# An antibody Fv against an Actinomycetota cupin type-2 domain-containing protein

Target sequence: MTDSGPWTVRNLREIDDAAAGHGFGEIQEARFASKELEATRTGLSLQRIKPDRSSAFAHRHREAEEIYVVLSGSGHAHLDGETIELRPLDALRVAPAVVRSFAAGPDGLELLALGAAHPGDAELIPPAG

Starting Fv, numbered sequentially along each chain: VH: EVQLVESGGGLVQPGGSLRLSCAASGFTLDDYYIHWVRQAPGKGLEWVASIFQESGITSYADSVKGRFTISADTSKNTAYLQMNSLRAEDTAVYYCARREADDDLFSDLIVPFHYWGQGTLVTVSS VL: DIQMTQSPSSLSASVGDRVTITCRASQSILNLLAWYQQKPGKAPKLLIYSASILQSGVPSRFSGSRSGTDFTLTISSLQPEDFATYYCQQTIQGITFGQGTKVEIK

A model of the two together, with the target as the first chain:
Amino acid sequence: MTDSGPWTVRNLREIDDAAAGHGFGEIQEARFASKELEATRTGLSLQRIKPDRSSAFAHRHREAEEIYVVLSGSGHAHLDGETIELRPLDALRVAPAVVRSFAAGPDGLELLALGAAHPGDAELIPPAG
Amino acid sequence: EVQLVESGGGLVQPGGSLRLSCAASGFTLDDYYIHWVRQAPGKGLEWVASIFQESGITSYADSVKGRFTISADTSKNTAYLQMNSLRAEDTAVYYCARREADDDLFSDLIVPFHYWGQGTLVTVSS
Amino acid sequence: DIQMTQSPSSLSASVGDRVTITCRASQSILNLLAWYQQKPGKAPKLLIYSASILQSGVPSRFSGSRSGTDFTLTISSLQPEDFATYYCQQTIQGITFGQGTKVEIK
Repeated sequence: MTDSGPWTVRNLREIDDAAAGHGFGEIQEARFASKELEATRTGLSLQRIKPDRSSAFAHRHREAEEIYVVLSGSGHAHLDGETIELRPLDALRVAPAVVRSFAAGPDGLELLALGAAHPGDAELIPPAG
Repeated sequence: EVQLVESGGGLVQPGGSLRLSCAASGFTLDDYYIHWVRQAPGKGLEWVASIFQESGITSYADSVKGRFTISADTSKNTAYLQMNSLRAEDTAVYYCARREADDDLFSDLIVPFHYWGQGTLVTVSS
Repeated sequence: DIQMTQSPSSLSASVGDRVTITCRASQSILNLLAWYQQKPGKAPKLLIYSASILQSGVPSRFSGSRSGTDFTLTISSLQPEDFATYYCQQTIQGITFGQGTKVEIK
């Protein structure tokens, strides 16, 4: 993928669900758009935490600031031990080093995640114990 | 076709130095983590070091910190492991490896080493 | 640090046997465990990732499972080409391999 035109259009719901493909499909959906859009500078994903479930793991970044936009549903973010309630069209900026995870309410929680592209930037935070 | 080819192994005395090379083909090395994994004779696998050249990220196992340096040369599509102050316990076959990883968080964290080189033997003895 | 403990360290089996190898993590690693096969003089080959997902091209006689921090690799009917050493690996925190299980065919 070394030669892309000046634009690309894809429907995010038509991108394969990476969470299901890796054994997390009962918990969440995650559709990563960078390859489908041929994007080289911007990361974008459509993510969903299923009703009453929580992210499979927490994570943080070395470099990338991320913005999350709630598209539908309700829930909360856990950010370095703080709990933040989320509602549709809330926009949440998370600095790179902040450990983040999400939990969905009864209707699920659907988010866009956006940030500068930094391959290999993420660090998984293991569950306690 | 993705390939990794190690070279630079050999016999070296304790306290000596050696530089290993991992030549990549079929992909742009800078876009992926490249890992060194070693295996002492009759022993298991031990991760040694990793590099993600595009972001300048490196990491090392405690057993080699301060003695080994991982680097890469974009123009040659090659990673290197500079090994200094070698000890007998560093005797091993050294593999370089890469994940199948894609542009998504799950693939980067979940699918481990799909691609391996054939290894290069380092022997540290008097 | 996360320790990966494999058992047994070696076993002998006949062609057609069901073989089971266990790997235990010292703490939760979710399903983030891989299994590798290594034949003498060769690099490791990925068999299974995410505890139970078979890598493309790997025969269906290989399977993986998880119960908490206990992970199992099963070969349902051992074949002559399955003589090898098998390793587990976690990647949730750093990279740690089990010490290996040598499978010998009589």

All structures and effects on binding here are computed predictions, not measurements.

## The CDR-H3 tip and CDR-H2

Step 1 combines heavy-chain Phe106Ser with light-chain Leu32Val, and the variant is predicted to associate less readily than the starting design. Phe106 in CDR-H3 nestles among target Ala18, Ala19, His22, Phe24, Ala30, Phe32 and Phe57, whereas serine finds no lasting partner. In CDR-L1, valine only grazes the target Phe24 that leucine rests against, and the pose shifts. Lost hydrophobic contact is the likely cost, though the substitutions cannot be separated.

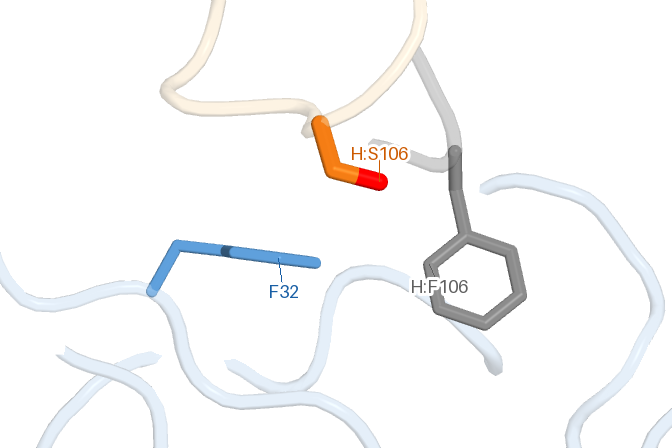
Heavy-chain Phe106Ser near target Phe32, with the old binder laid onto the new pose, the old side chain gray, the new orange and target residues blue. These views use one predicted model apiece and draw its polar contacts as dashes; only those that persist from model to model count as bonds in the text.

Step 2 sets heavy-chain Ile57Arg against the running best, and its predicted binding is superior. This CDR-H2 position still lies against target Arg62, now with like charges close together, but arginine adds a hydrogen bond to the target Gly120 backbone. Heavy-chain Asp102 and Asp108 also gain contact with Gly120. Anchoring that loop appears to outweigh the repulsion, and Arg57 is carried forward.

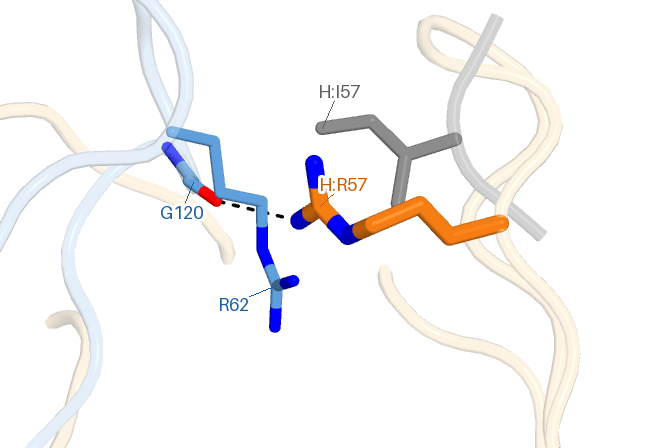
Heavy-chain Ile57Arg with target Arg62 and Gly120.

In step 3, with heavy-chain Asp102Leu and Phe106Met plus light-chain Ser50Arg, predicted binding falls sharply. Leu102 gives up a salt bridge to target Lys35 and the backbone hydrogen bond to Gly120. Methionine covers less than the phenylalanine ring, missing target Ala18, Gln28 and Ala30. Arg50 in CDR-L2 hydrogen-bonds to target His22, but loses serine's bond to its backbone. Any of these could contribute.

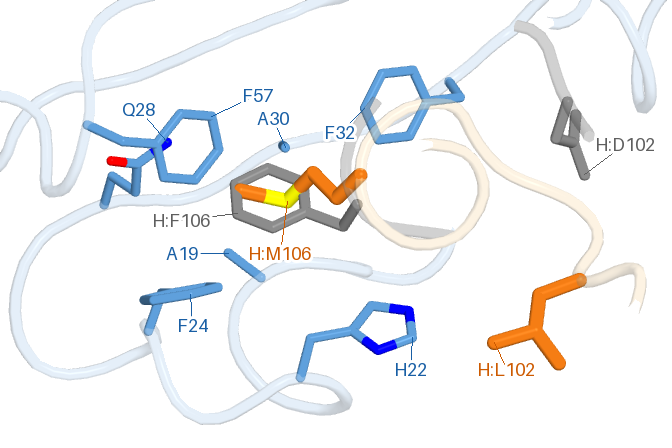
Heavy-chain Phe106Met and Asp102Leu with target Ala19, His22, Phe24, Gln28, Ala30, Phe32 and Phe57.

In step 4, the binder bearing heavy-chain Ser55Asn and Ser107Ala is expected to engage the target about as tightly as the running best. Asn55 brushes target Arg62 and Gly120, where serine had no steady contact, and either residue at 107 only skims target His22. Heavy-chain Arg57 loses its Gly120 hydrogen bond without an evident net cost. Neither substitution is kept.

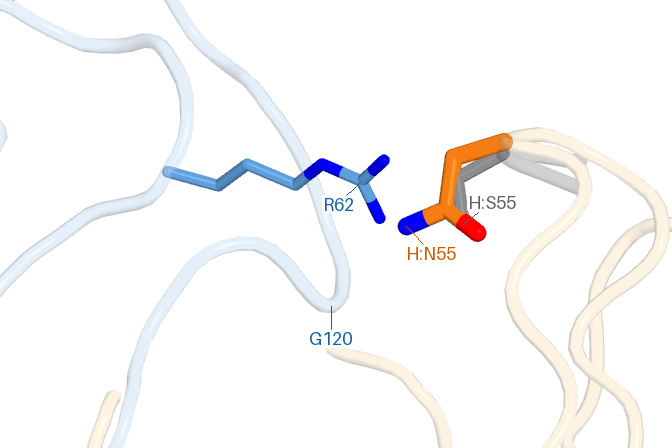
Heavy-chain Ser55Asn with target Arg62 and Gly120.

If heavy-chain Phe52Leu is made, as in step 5, the binder is predicted to bind about equally well. Phenylalanine lies against target Pro119 and Gly120, while leucine retains only Gly120. The ring seems dispensable, but the running best is unchanged.

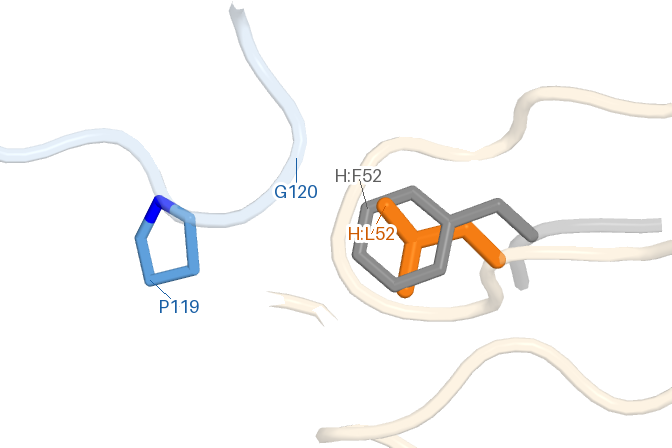
Heavy-chain Phe52Leu with target Pro119 and Gly120.

## CDR-H3 and the light-chain loops

Step 6 pairs heavy-chain Ser107Ala with light-chain Ile92Val, giving a variant predicted to associate more readily than the running best. Ala107 remains marginal at target His22, and Val92 in CDR-L3 keeps isoleucine's contacts with target Leu124 and Pro126. Light-chain Ser28 newly meets target Pro127. The smaller side chains may let the light chain settle closer, but neither is tested alone. Both are carried forward.

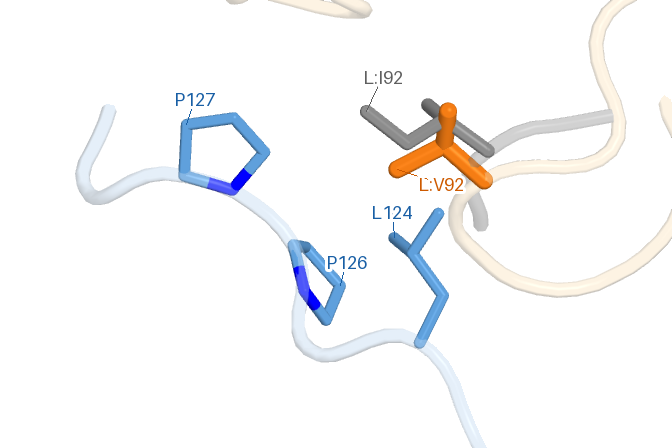
Light-chain Ile92Val with target Leu124, Pro126 and Pro127.

Step 7 compares heavy-chain Asp102Glu with the running best, and its computed binding is inferior. Glutamate preserves both the salt bridge to target Lys35 and the backbone bond to Gly120. Further away, light-chain Asn31 gains a hydrogen bond to the target His22 backbone, while light-chain Tyr49 loses target His22 and Val92 loses target Leu124. The extra methylene may nudge the binder out of position.

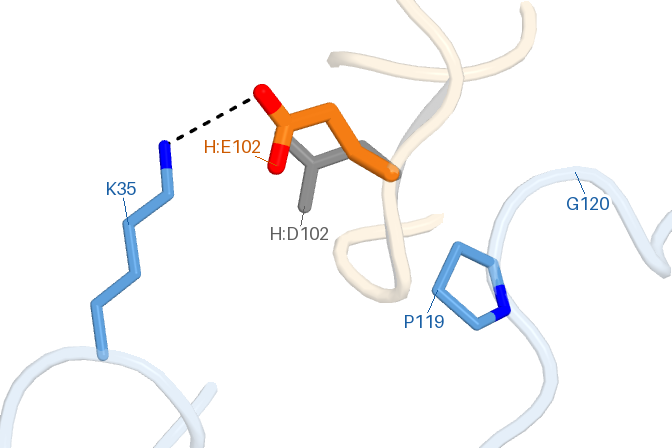
Heavy-chain Asp102Glu with target Lys35, Pro119 and Gly120.

With heavy-chain Asp108Lys and Ile110Phe plus light-chain Asn31Phe in step 8, predicted binding drops steeply. Beforehand, Asp108 grazes target Gly120, Asp121 and Ala122, Ile110 lies against target His22 and Phe24, and Asn31 also meets Phe24. The variant cannot be placed reliably, so its contacts are unknown. Crowding by the new rings and the charge reversal are both plausible causes.

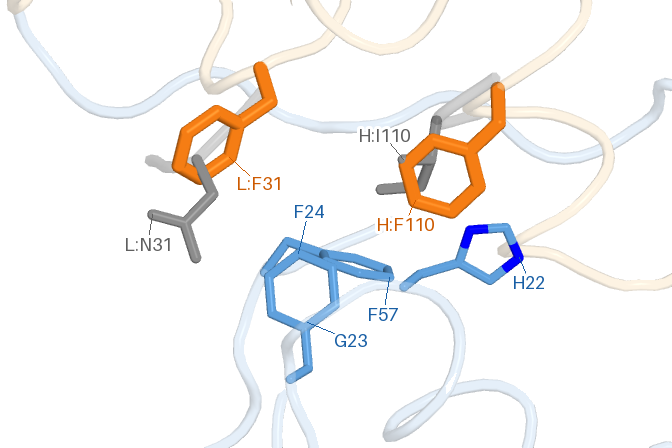
Heavy-chain Ile110Phe and light-chain Asn31Phe with target His22, Gly23, Phe24 and Phe57.

## Around target Arg62 and residues 119 to 126

In step 9, the binder bearing heavy-chain Arg57Glu is predicted to engage the target far less tightly than the running best. Glutamate forms a salt bridge with target Arg62 but lacks arginine's bond to Gly120. Heavy-chain Tyr33 and Phe52 also move to Arg62, abandoning target Gly120 and Pro119 respectively. The attractive charge pair seems to draw the binder away from a more valuable grip on that loop.

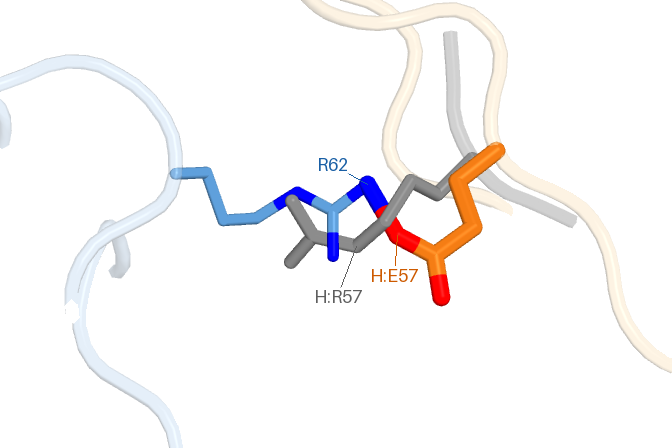
Heavy-chain Arg57Glu with target Arg62, the old binder laid onto the new pose.

If heavy-chain Gln53Thr, Asp102Ser and Pro112Lys are made together, as in step 10, the binder is expected to bind better. Positions 53 and 112 have no steady target contact before or after. Ser102 gives up the salt bridge to target Lys35 but keeps the backbone bond to Gly120, while heavy-chain Ala101 and Leu109 gain target Pro119 and Glu123 respectively. Some hydrophobic contacts elsewhere lapse. Position 102 evidently need not be acidic, though no single substitution can take the credit. All three are carried forward.

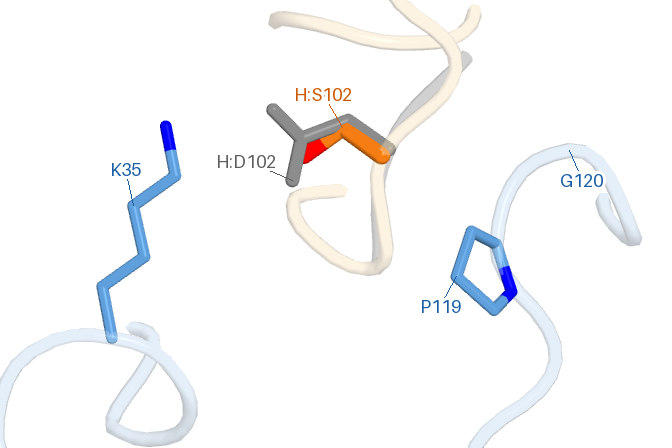
Heavy-chain Asp102Ser with target Lys35, Pro119 and Gly120.

Step 11 makes light-chain Gln93Thr, and the variant is predicted to associate about as readily as the running best. Glutamine has no persistent contact here, and threonine merely brushes target Pro126. This CDR-L3 position looks peripheral, and Gln93 stays.

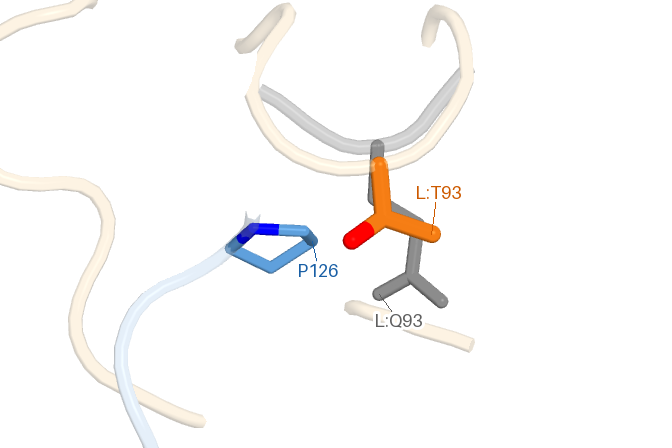
Light-chain Gln93Thr with target Pro126.

Step 12 sets heavy-chain Phe52Trp, Asp104Ile and Asp108Gln against the running best, and predicted binding is markedly inferior. Trp52 still meets target Pro119 and Ile104 still meets target Phe32, but Gln108 sits more loosely on target Gly120 than aspartate does. Heavy-chain Ala101 loses Pro119, and Ser102 loses its Gly120 bond. Added bulk or the removal of acidic groups may unsettle CDR-H3.

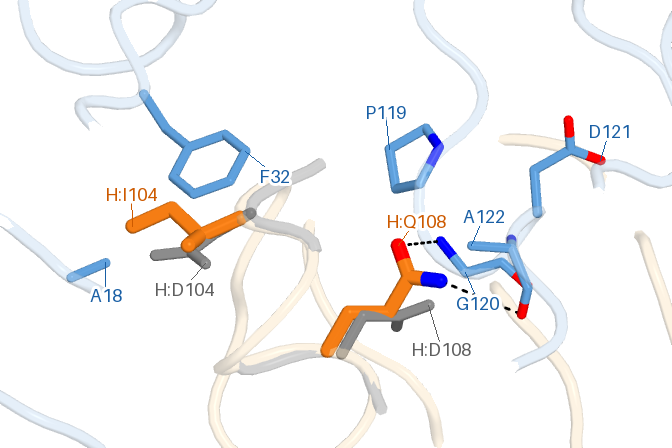
Heavy-chain Asp108Gln and Asp104Ile with target Ala18, Phe32, Pro119, Gly120, Asp121 and Ala122.

## The hydrophobic patch and its edges

With heavy-chain Leu105Ile and Phe106Ser in step 13, computed binding goes down drastically. In the running best, Leu105 rests against target Phe32, Phe57 and His59, next to the broad footprint of Phe106. No dependable pose emerges for the variant. Removing the ring while changing its neighbour's branching probably dismantles the main hydrophobic anchor.

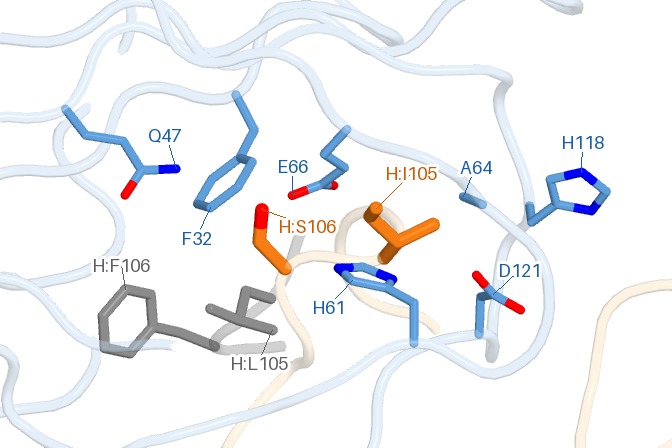
Heavy-chain Phe106Ser and Leu105Ile laid onto the earlier design's pose, with target Phe32, Gln47, His61, Ala64, Glu66, His118 and Asp121.

In step 14, the binder bearing heavy-chain Phe52Leu is predicted to engage the target more tightly than the running best. Where phenylalanine presses on target Pro119, leucine only skims Pro119 and Gly120. Heavy-chain Ile110 regains target Phe24, but other contacts fade, so the contacts do not explain the gain. The same substitution is neutral in step 5, suggesting that its value depends on the intervening changes. Leu52 is carried forward.

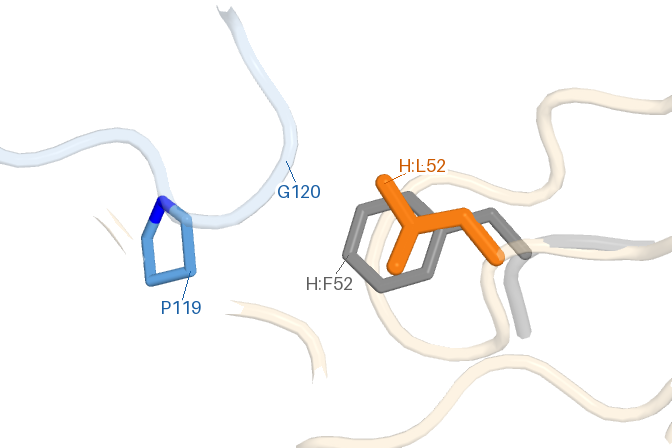
Heavy-chain Phe52Leu with target Pro119 and Gly120.

If light-chain Ile53Val is made, as in step 15, the binder is expected to bind about equally well. Both side chains lie against target His22 from CDR-L2, so the extra methyl group seems to add little. Ile53 stays.

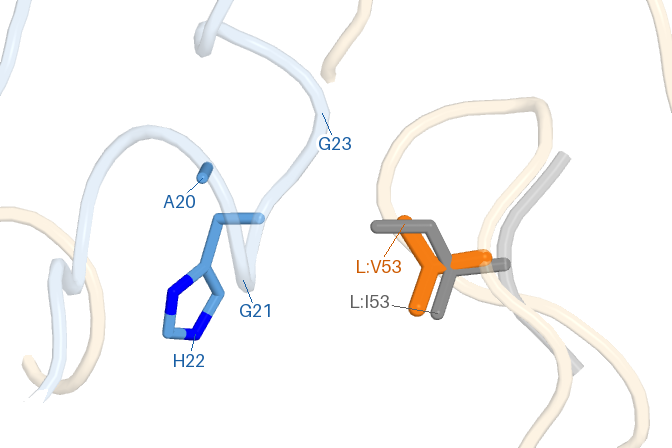
Light-chain Ile53Val with target Ala20, Gly21, His22 and Gly23.

Step 16 makes light-chain Ser50Leu, and the variant is predicted to associate much less readily than the running best. Leucine still touches target His22 but cannot reproduce serine's hydrogen bond to its backbone. Despite some hydrophobic gains elsewhere, heavy-chain Glu100 loses a salt bridge to target Lys35, and heavy-chain Ala101 and Ile110 lose target Pro119 and Phe24. A small hydrogen-bonding residue appears to suit this site, consistent with step 3.

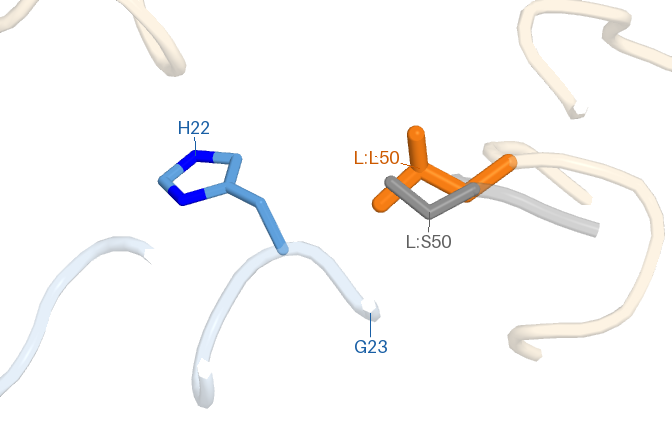
Light-chain Ser50Leu with target His22 and Gly23.

Step 17 compares heavy-chain Ala107Ser plus light-chain Leu30Ile and Gln93Val with the running best, and predicted binding is essentially indistinguishable. Ser107 only grazes target His22, as alanine does. Ile30 keeps target Pro127 and adds Phe24, while Val93 sits more firmly on target Pro126 than glutamine. These extra contacts at the rim bring no evident benefit, and none of the substitutions is kept.

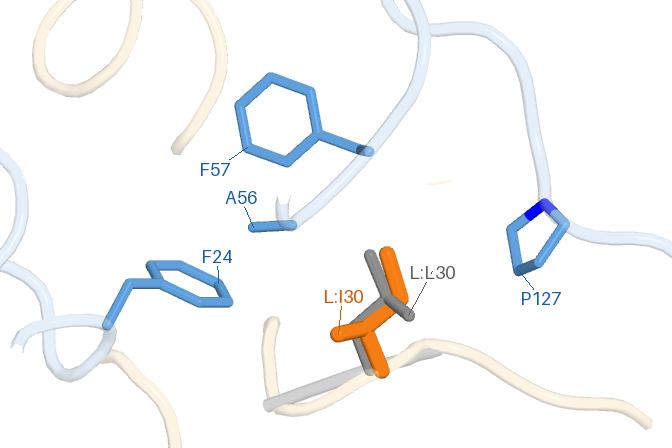
Light-chain Leu30Ile with target Phe24, Ala56, Phe57 and Pro127.

## What the target wants from a binder

The best design comes from step 14 and is predicted to bind far better than the start, with a confidently modelled interface. It carries heavy-chain Phe52Leu, Gln53Thr, Ile57Arg, Asp102Ser, Ser107Ala and Pro112Lys, plus light-chain Ile92Val.

Final sequence: VH: EVQLVESGGGLVQPGGSLRLSCAASGFTLDDYYIHWVRQAPGKGLEWVASILTESGRTSYADSVKGRFTISADTSKNTAYLQMNSLRAEDTAVYYCARREASDDLFADLIVKFHYWGQGTLVTVSS VL: DIQMTQSPSSLSASVGDRVTITCRASQSILNLLAWYQQKPGKAPKLLIYSASILQSGVPSRFSGSRSGTDFTLTISSLQPEDFATYYCQQTVQGITFGQGTKVEIK

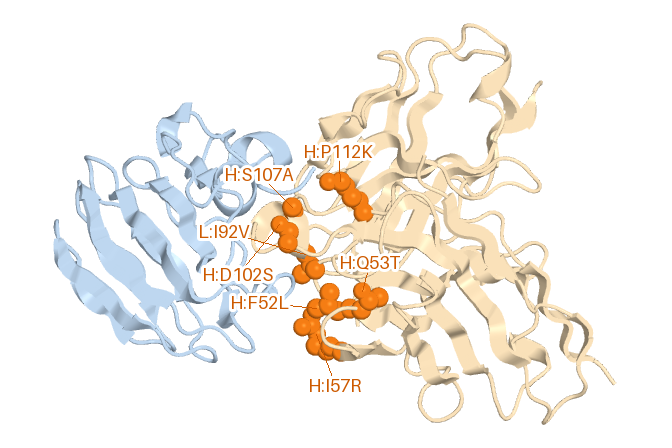
The final complex, with the target pale blue, the binder pale orange and side chains that differ from the start as orange spheres.

The predictions favor a hydrophobic CDR-H3 tip. Heavy-chain Phe106 spans the patch around target His22, Phe24, Phe32 and Phe57, supported by heavy-chain Leu105, Leu109 and Ile110. Every variant lacking that ring fares worse, although each also carries other substitutions.

They also favor hydrogen bonds to the target's backbone: heavy-chain Arg57 and the main chain of Ser102 to Gly120, and the small, polar light-chain Ser50 to His22. Heavy-chain Glu100 supplies the acidic partner for target Lys35. Modest aliphatic side chains suit heavy-chain 52 and light-chain 92, while light-chain 30, 53 and 93 and heavy-chain 107 tolerate the small changes tried.

The predictions argue against glutamate at heavy-chain 57 or 102, leucine at light-chain 50, and combinations that add bulk around target Phe24 or Pro119 while removing heavy-chain Asp108. A salt bridge to target Arg62 appears to be a poor trade for the hold on the Gly120 loop.